User: The target is a bacterial helix-turn-helix transcriptional regulator.

Target sequence: MKLRQWRLCAEMTQQQLANRAKVARASIAHLENGYYPPSPTMAGRICEALGSELGMELQPHEVFEQTREDGRGRMKYQPRRRS

Starting minibinder: SLEAKEIREKLKKYFEGEDATIAFVAVRFVFKLVKIRNKPERFKRLARIFKAVFKSESFLERLAEFLREQGEEEALEILEELIKEKREERRRRQ

Co-folded model of the target and the binder:
Amino acid sequence: MKLRQWRLCAEMTQQQLANRAKVARASIAHLENGYYPPSPTMAGRICEALGSELGMELQPHEVFEQTREDGRGRMKYQPRRRS
Amino acid sequence: SLEAKEIREKLKKYFEGEDATIAFVAVRFVFKLVKIRNKPERFKRLARIFKAVFKSESFLERLAEFLREQGEEEALEILEELIKEKREERRRRQ
């Protein structure tokens, strides 16, 4: 599952997740669109916010690893990434 | 009814790796659908989200097997109806 699906399961808007994770809303939108990977700190905050709402512990690889790999979100165009 | 830790451990018999984590979320989502089924607007909205998020029919069939073994009859009925709806929707879109 990708970040958007995790957020929808938690019944949160992008703004609500951003507030809970102490990150900018634009960062949530960019991560959901696959523009760049999160930093370790950002990934940890987002997973903690999601896990708290869902009542479970989430690891960053359970939320974000698919954005690099899977058959759908697989980046055929990763070369231009700036992060 | 089941505690989160107990549910997660039992799901490992039906799902491996990350699928067990995804199944845990799916089970709790279906339990929420049971609780709100007397609220038609919210139920319809969340059921639509469930079908959009959990797309794999084989995954959902295995989730149904889990619910059946646990005796979760109301959850099972809802999940089976959602699976039936997904199949009908796929047929019409082909």

All structures and binding effects here are computed predictions, not experimental measurements.

What happens with Lys84 to Glu in the binder's fifth helix, where the lysine has no lasting contact with the target?

Expert: Predicted affinity is essentially unchanged, so the starting design remains the parent, the best so far and the base for further edits. The glutamate makes no steady contact either, which probably explains why reversing the charge matters little.

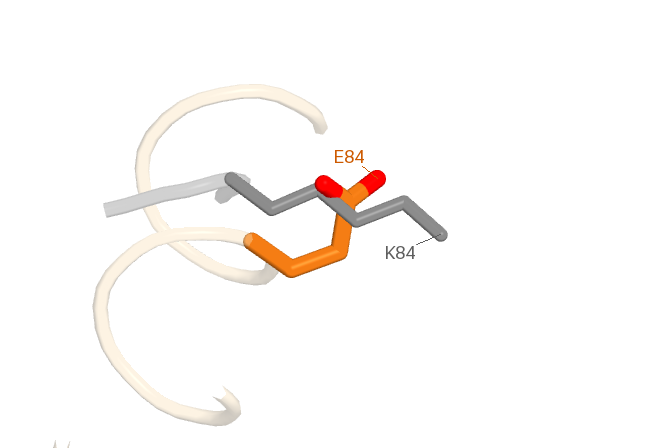
Lys84 to Glu, with the old side chain gray and the new one orange; target residues, blue in close-ups, are too distant to be drawn. Dashes in these pictures mark polar contacts in a single prediction; the description keeps to bonds found in a majority of the models.

User: Binder Glu18, in helix 2, sits near a like charge, the target's Glu65. What about Glu18 to Asp?

Expert: It ranks level with the parent and is not kept. The shorter acid lies near target Glu62 instead, apparently trading one repulsion for another.

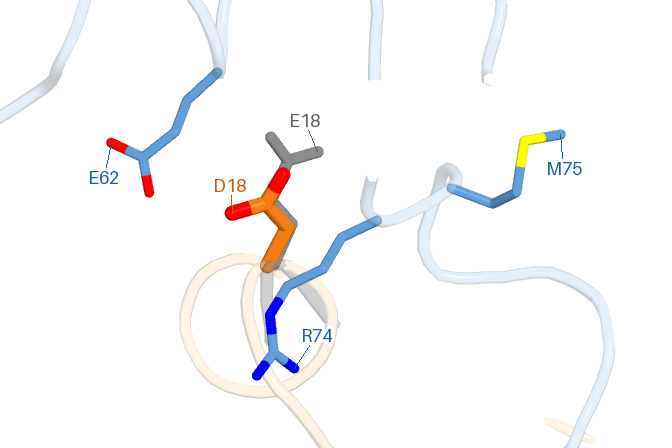
Glu18 to Asp, with the parent overlaid on the new pose, beside target Glu62, Arg74 and Met75.

User: Arg28 in helix 2 hydrogen-bonds to the backbone of target Leu54 and Gly55. How does Arg28 to Gln fare?

Expert: No real change in binding is predicted, and the parent stays. The binder shifts, and the glutamine finds no steady partner, suggesting that the arginine's hydrogen bonds are dispensable.

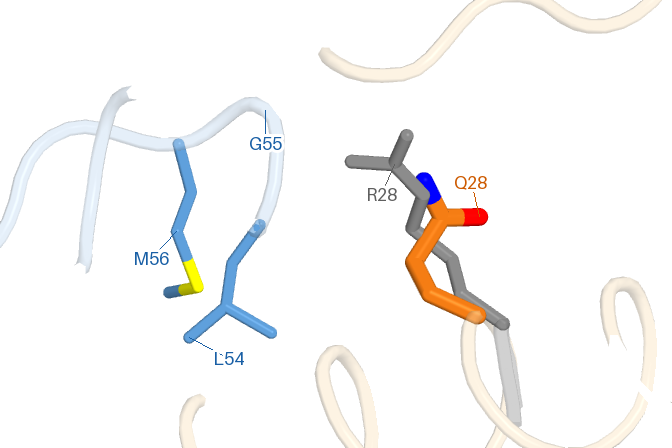
Arg28 to Gln, with target Leu54, Gly55 and Met56.

User: And Arg8 to Met? This helix 1 arginine only grazes the target's Met56 and Glu57.

Expert: The design performs about like the parent in silico and is set aside. The pose moves and the methionine has no stable contact. So light a touch probably leaves little to lose.

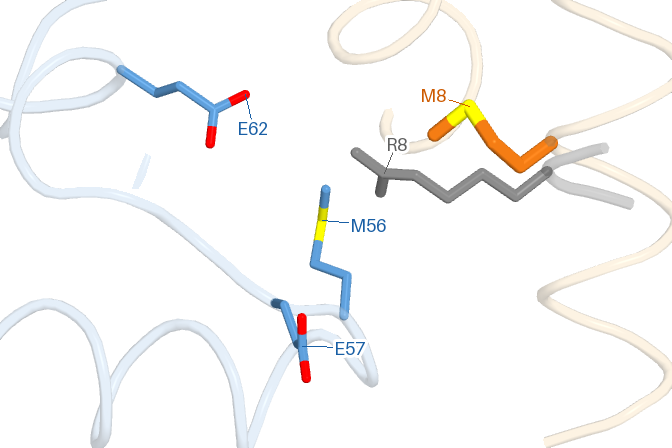
Arg8 to Met, with target Met56, Glu57 and Glu62.

User: Phe54, in a binder loop, rests against target Met1 and Cys9. What does Phe54 to Tyr do?

Expert: It is predicted to impair binding and is dropped. No reliable pose emerges, so the new contacts are unknown. Tyrosine adds only a hydroxyl, but a polar group may be costly to bury against these sulfur-containing, largely nonpolar side chains.

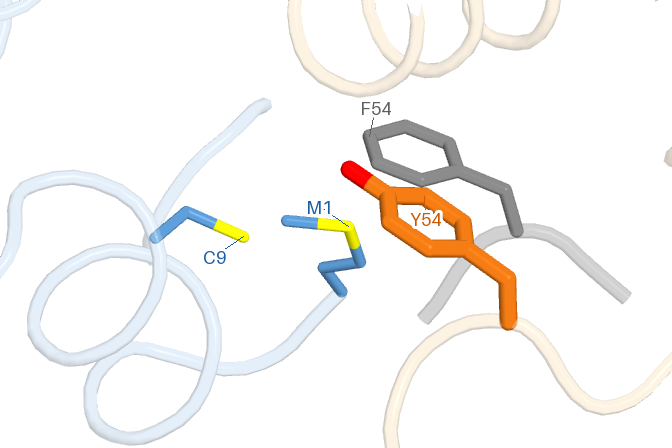
Phe54 to Tyr, with target Met1 and Cys9.

User: What if Glu18 to Tyr removes the binder's charge near target Glu65?

Expert: The ranking hardly moves, so glutamate stays. The tyrosine makes no consistent contact, and in the shifted pose binder Asp19 comes near target Glu62. That new repulsion might offset any relief, or position 18 may simply matter little.

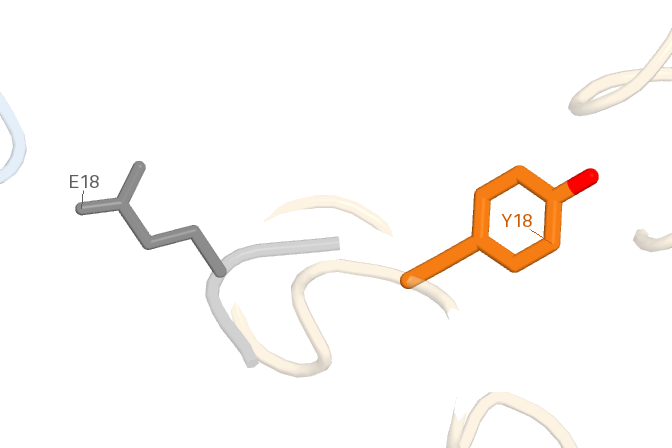
Glu18 to Tyr, with the parent overlaid on the new pose and no target residue near enough to draw.

User: How about Arg28 to Met, replacing the side chain that bonds to the backbone of target Leu54 and Gly55?

Expert: Predicted affinity holds steady, and the parent is retained. The binder repositions, with methionine making no lasting contact. Both a polar and a nonpolar replacement are tolerated, so the positive charge seems unnecessary.

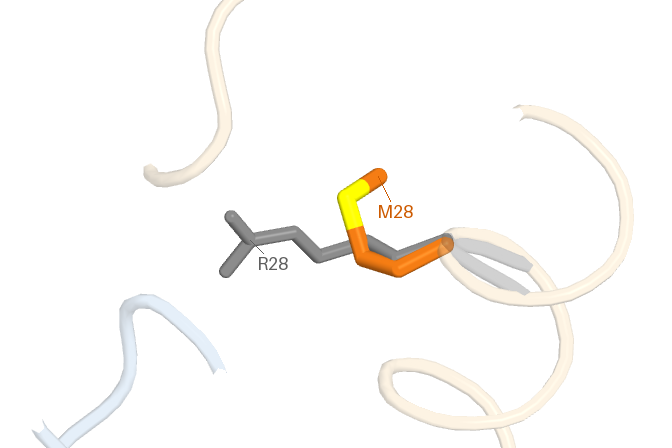
Arg28 to Met, with the parent overlaid on the new pose and no target residue in drawing range.

User: What comes of Phe54 to Glu, an acid replacing the ring against target Met1 and Cys9?

Expert: This design underperforms in silico and is discarded. Its placement on the target is uncertain. Together with the tyrosine result, it suggests that this patch prefers a wholly nonpolar partner.

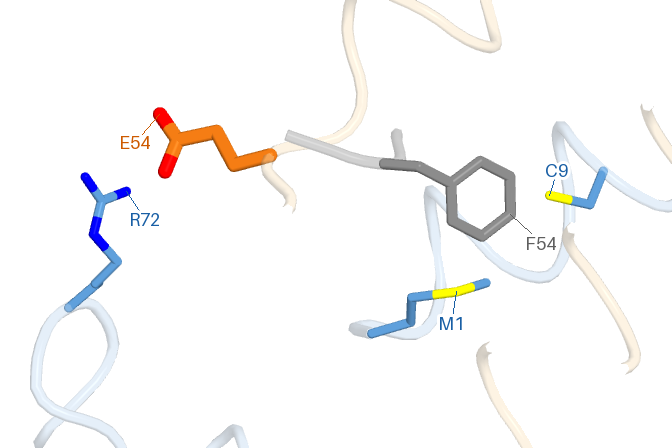
Phe54 to Glu, overlaid on the parent's pose, with target Met1, Cys9 and Arg72.

User: Binder Val25, in helix 2, nestles against target Trp6, Cys9 and Met56. What is the effect of Val25 to Ile?

Expert: Predicted affinity decreases, so valine remains. There is no dependable pose to inspect. Both residues are hydrophobic and branched next to the backbone, which points to size: one extra carbon may crowd the site.

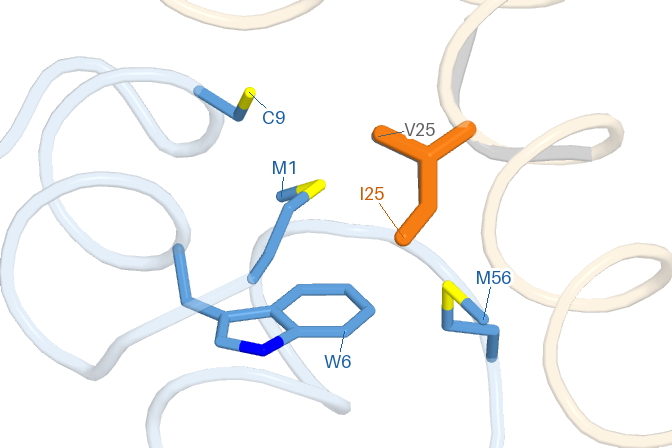
Val25 to Ile, overlaid on the parent's pose, with target Met1, Trp6, Cys9 and Met56.

User: Ile49 in binder helix 3 leans on target Leu8. How does Ile49 to Met compare?

Expert: It ranks lower and is not adopted. The complex cannot be modelled with confidence. Methionine is also hydrophobic, but its longer, more flexible chain may fit against the leucine less well than compact isoleucine.

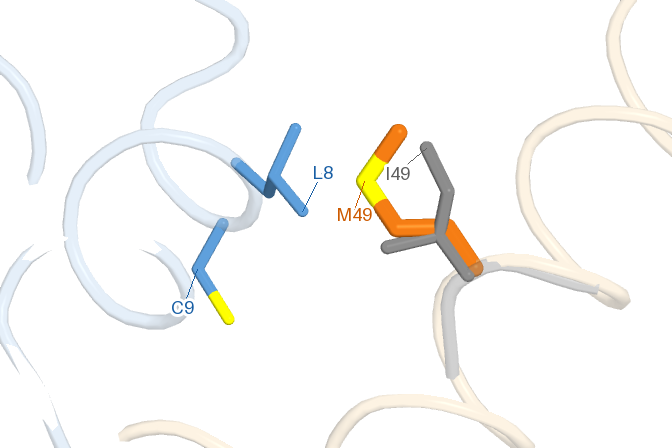
Ile49 to Met, overlaid on the parent's pose, with target Leu8 and Cys9.

User: Phe29 in helix 2 lies against the target's Cys9. What about Phe29 to Ile?

Expert: The edit is predicted to improve binding, and this design becomes the parent. Isoleucine touches the same cysteine, so the contacts alone do not explain the gain. A smaller side chain that is still hydrophobic may fit more comfortably than the ring.

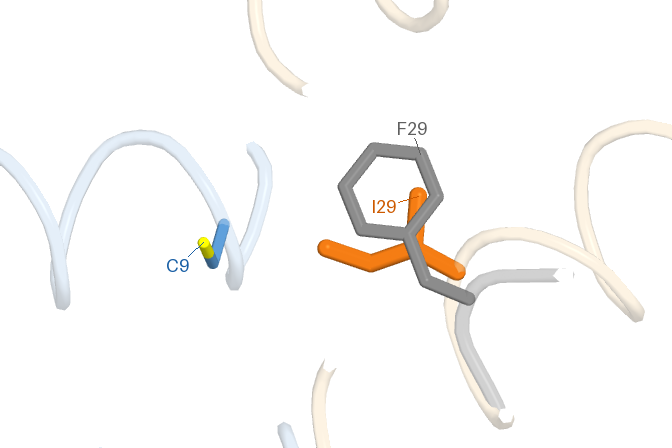
Phe29 to Ile, with target Cys9.

User: In this parent, binder Asp19 in helix 2 forms a salt bridge with target Arg68. What does Asp19 to Glu change?

Expert: The two designs rank about equally, and aspartate is kept. The longer acid holds no steady contact, so that salt bridge probably contributes little.

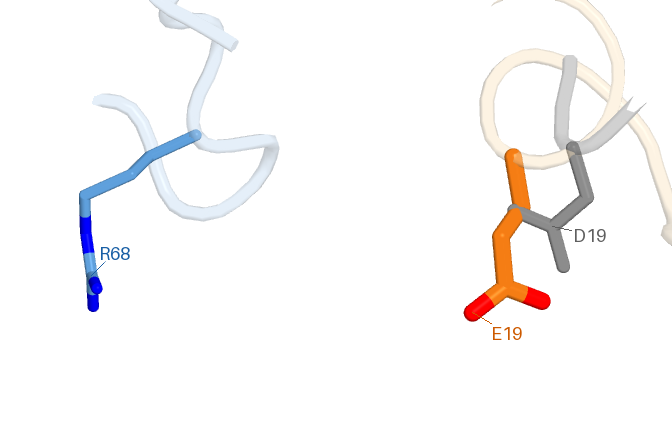
Asp19 to Glu, with target Arg68.

User: And Ile29 to Gly, removing the side chain that meets target Cys9?

Expert: Predicted affinity decreases sharply, no trustworthy pose is found, and isoleucine stays. Glycine leaves nothing to cover the cysteine and tends to destabilize helices. Either effect could account for the loss.

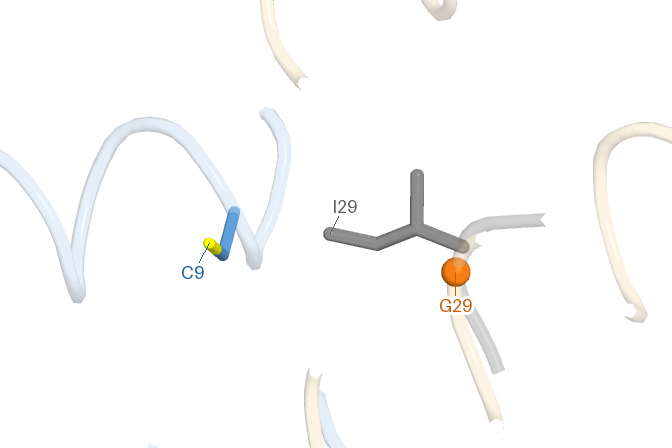
Ile29 to Gly, with target Cys9.

User: Val53, in binder helix 3, contacts target Met1, Gln5 and Cys9. How does Val53 to Glu do?

Expert: It ranks far lower than the parent and is dropped. The binder has no well-defined position on the target. The likely cause is a charge forced into a mostly nonpolar contact, where it would lose water without gaining a partner.

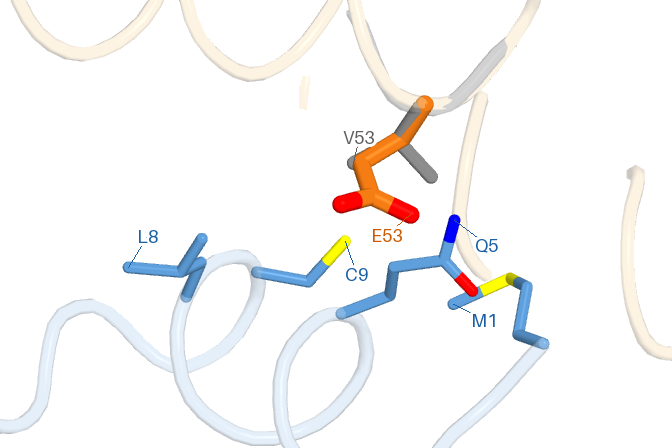
Val53 to Glu, overlaid on the parent's pose, with target Met1, Gln5, Leu8 and Cys9.

User: Binder Arg28 now only brushes target Leu54 and Gly55. What happens with Arg28 to Asn?

Expert: The design outperforms the parent in silico and takes its place. Asparagine has no steady target contact, so no new interaction accounts for this. A short side chain may be easier to accommodate, although the longer glutamine and methionine were tried before Ile29 was present and are not directly comparable.

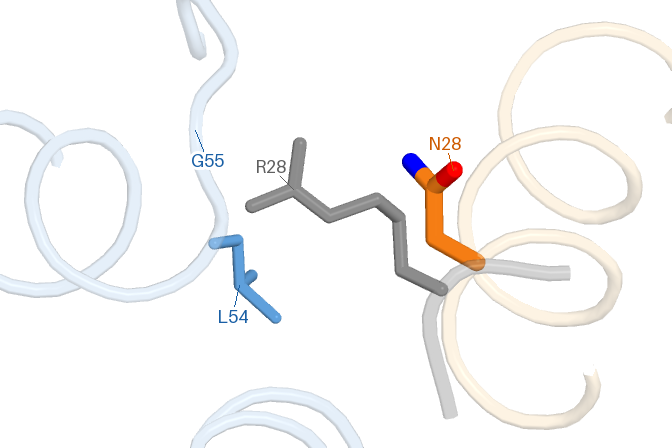
Arg28 to Asn, with target Leu54 and Gly55.

User: What about Val25 to Ala? The valine still sits against target Trp6, Cys9 and Met56.

Expert: Predicted affinity increases, and the edit is carried forward. Alanine keeps the contacts with Trp6 and Met56 but loses Cys9. As the pose shifts, binder Arg8 and Asn28 gain hydrogen bonds to the backbone of target Glu57 and Leu54, respectively, and binder Thr21 settles against target Glu62. Less bulk may let helix 2 seat better, consistent with the loss predicted for the larger isoleucine.

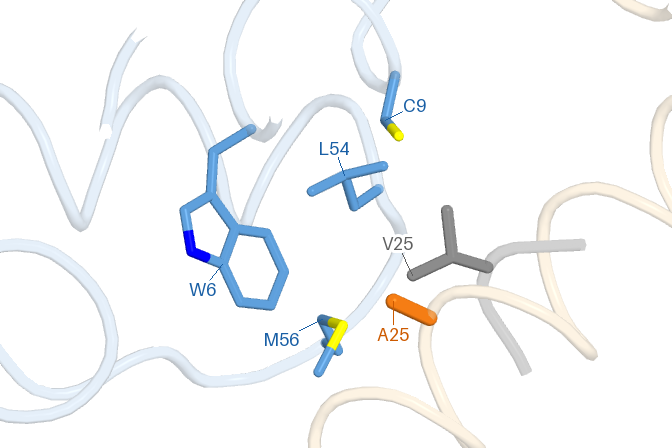
Val25 to Ala, with target Trp6, Cys9, Leu54 and Met56.

User: Which design is best overall?

Expert: The one combining Phe29 to Ile, Arg28 to Asn and Val25 to Ala. It ranks far higher than the start, and its interface is predicted with confidence.

Final sequence: SLEAKEIREKLKKYFEGEDATIAFAAVNIVFKLVKIRNKPERFKRLARIFKAVFKSESFLERLAEFLREQGEEEALEILEELIKEKREERRRRQ

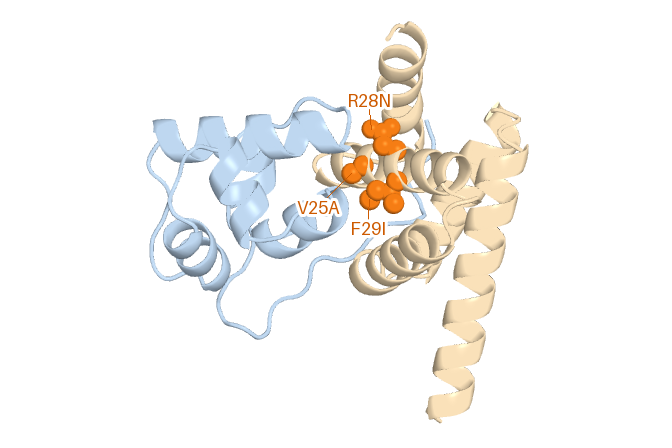
The final complex, with the target pale blue, the binder pale orange and the side chains that differ from the start as orange spheres.

User: What does this target want from a binder?

Expert: The predictions favor a closely fitted nonpolar face over the target's Met1, Trp6, Leu8, Cys9 and Met56. On the binder, that means small alanine at 25, medium-sized isoleucine at 29 and 49, valine at 53 and phenylalanine at 54. Binder Ile22 and Phe24 also cover target Met1 and Met56, though neither is varied here.

Around that face, asparagine at binder position 28 is favored and reaches the target's backbone. Binder Arg8 and Thr21 engage target Glu62, while binder Lys32 and Arg42 form salt bridges with target Glu11, beside binder Leu46. These contacts are modelled, but their individual worth in the final design is untested. The edits at binder positions 18, 19 and 84 make little difference.

The predictions argue against extra bulk at binder position 25, glycine at 29, methionine at 49, an acid at 53 or 54, and even an added hydroxyl at 54.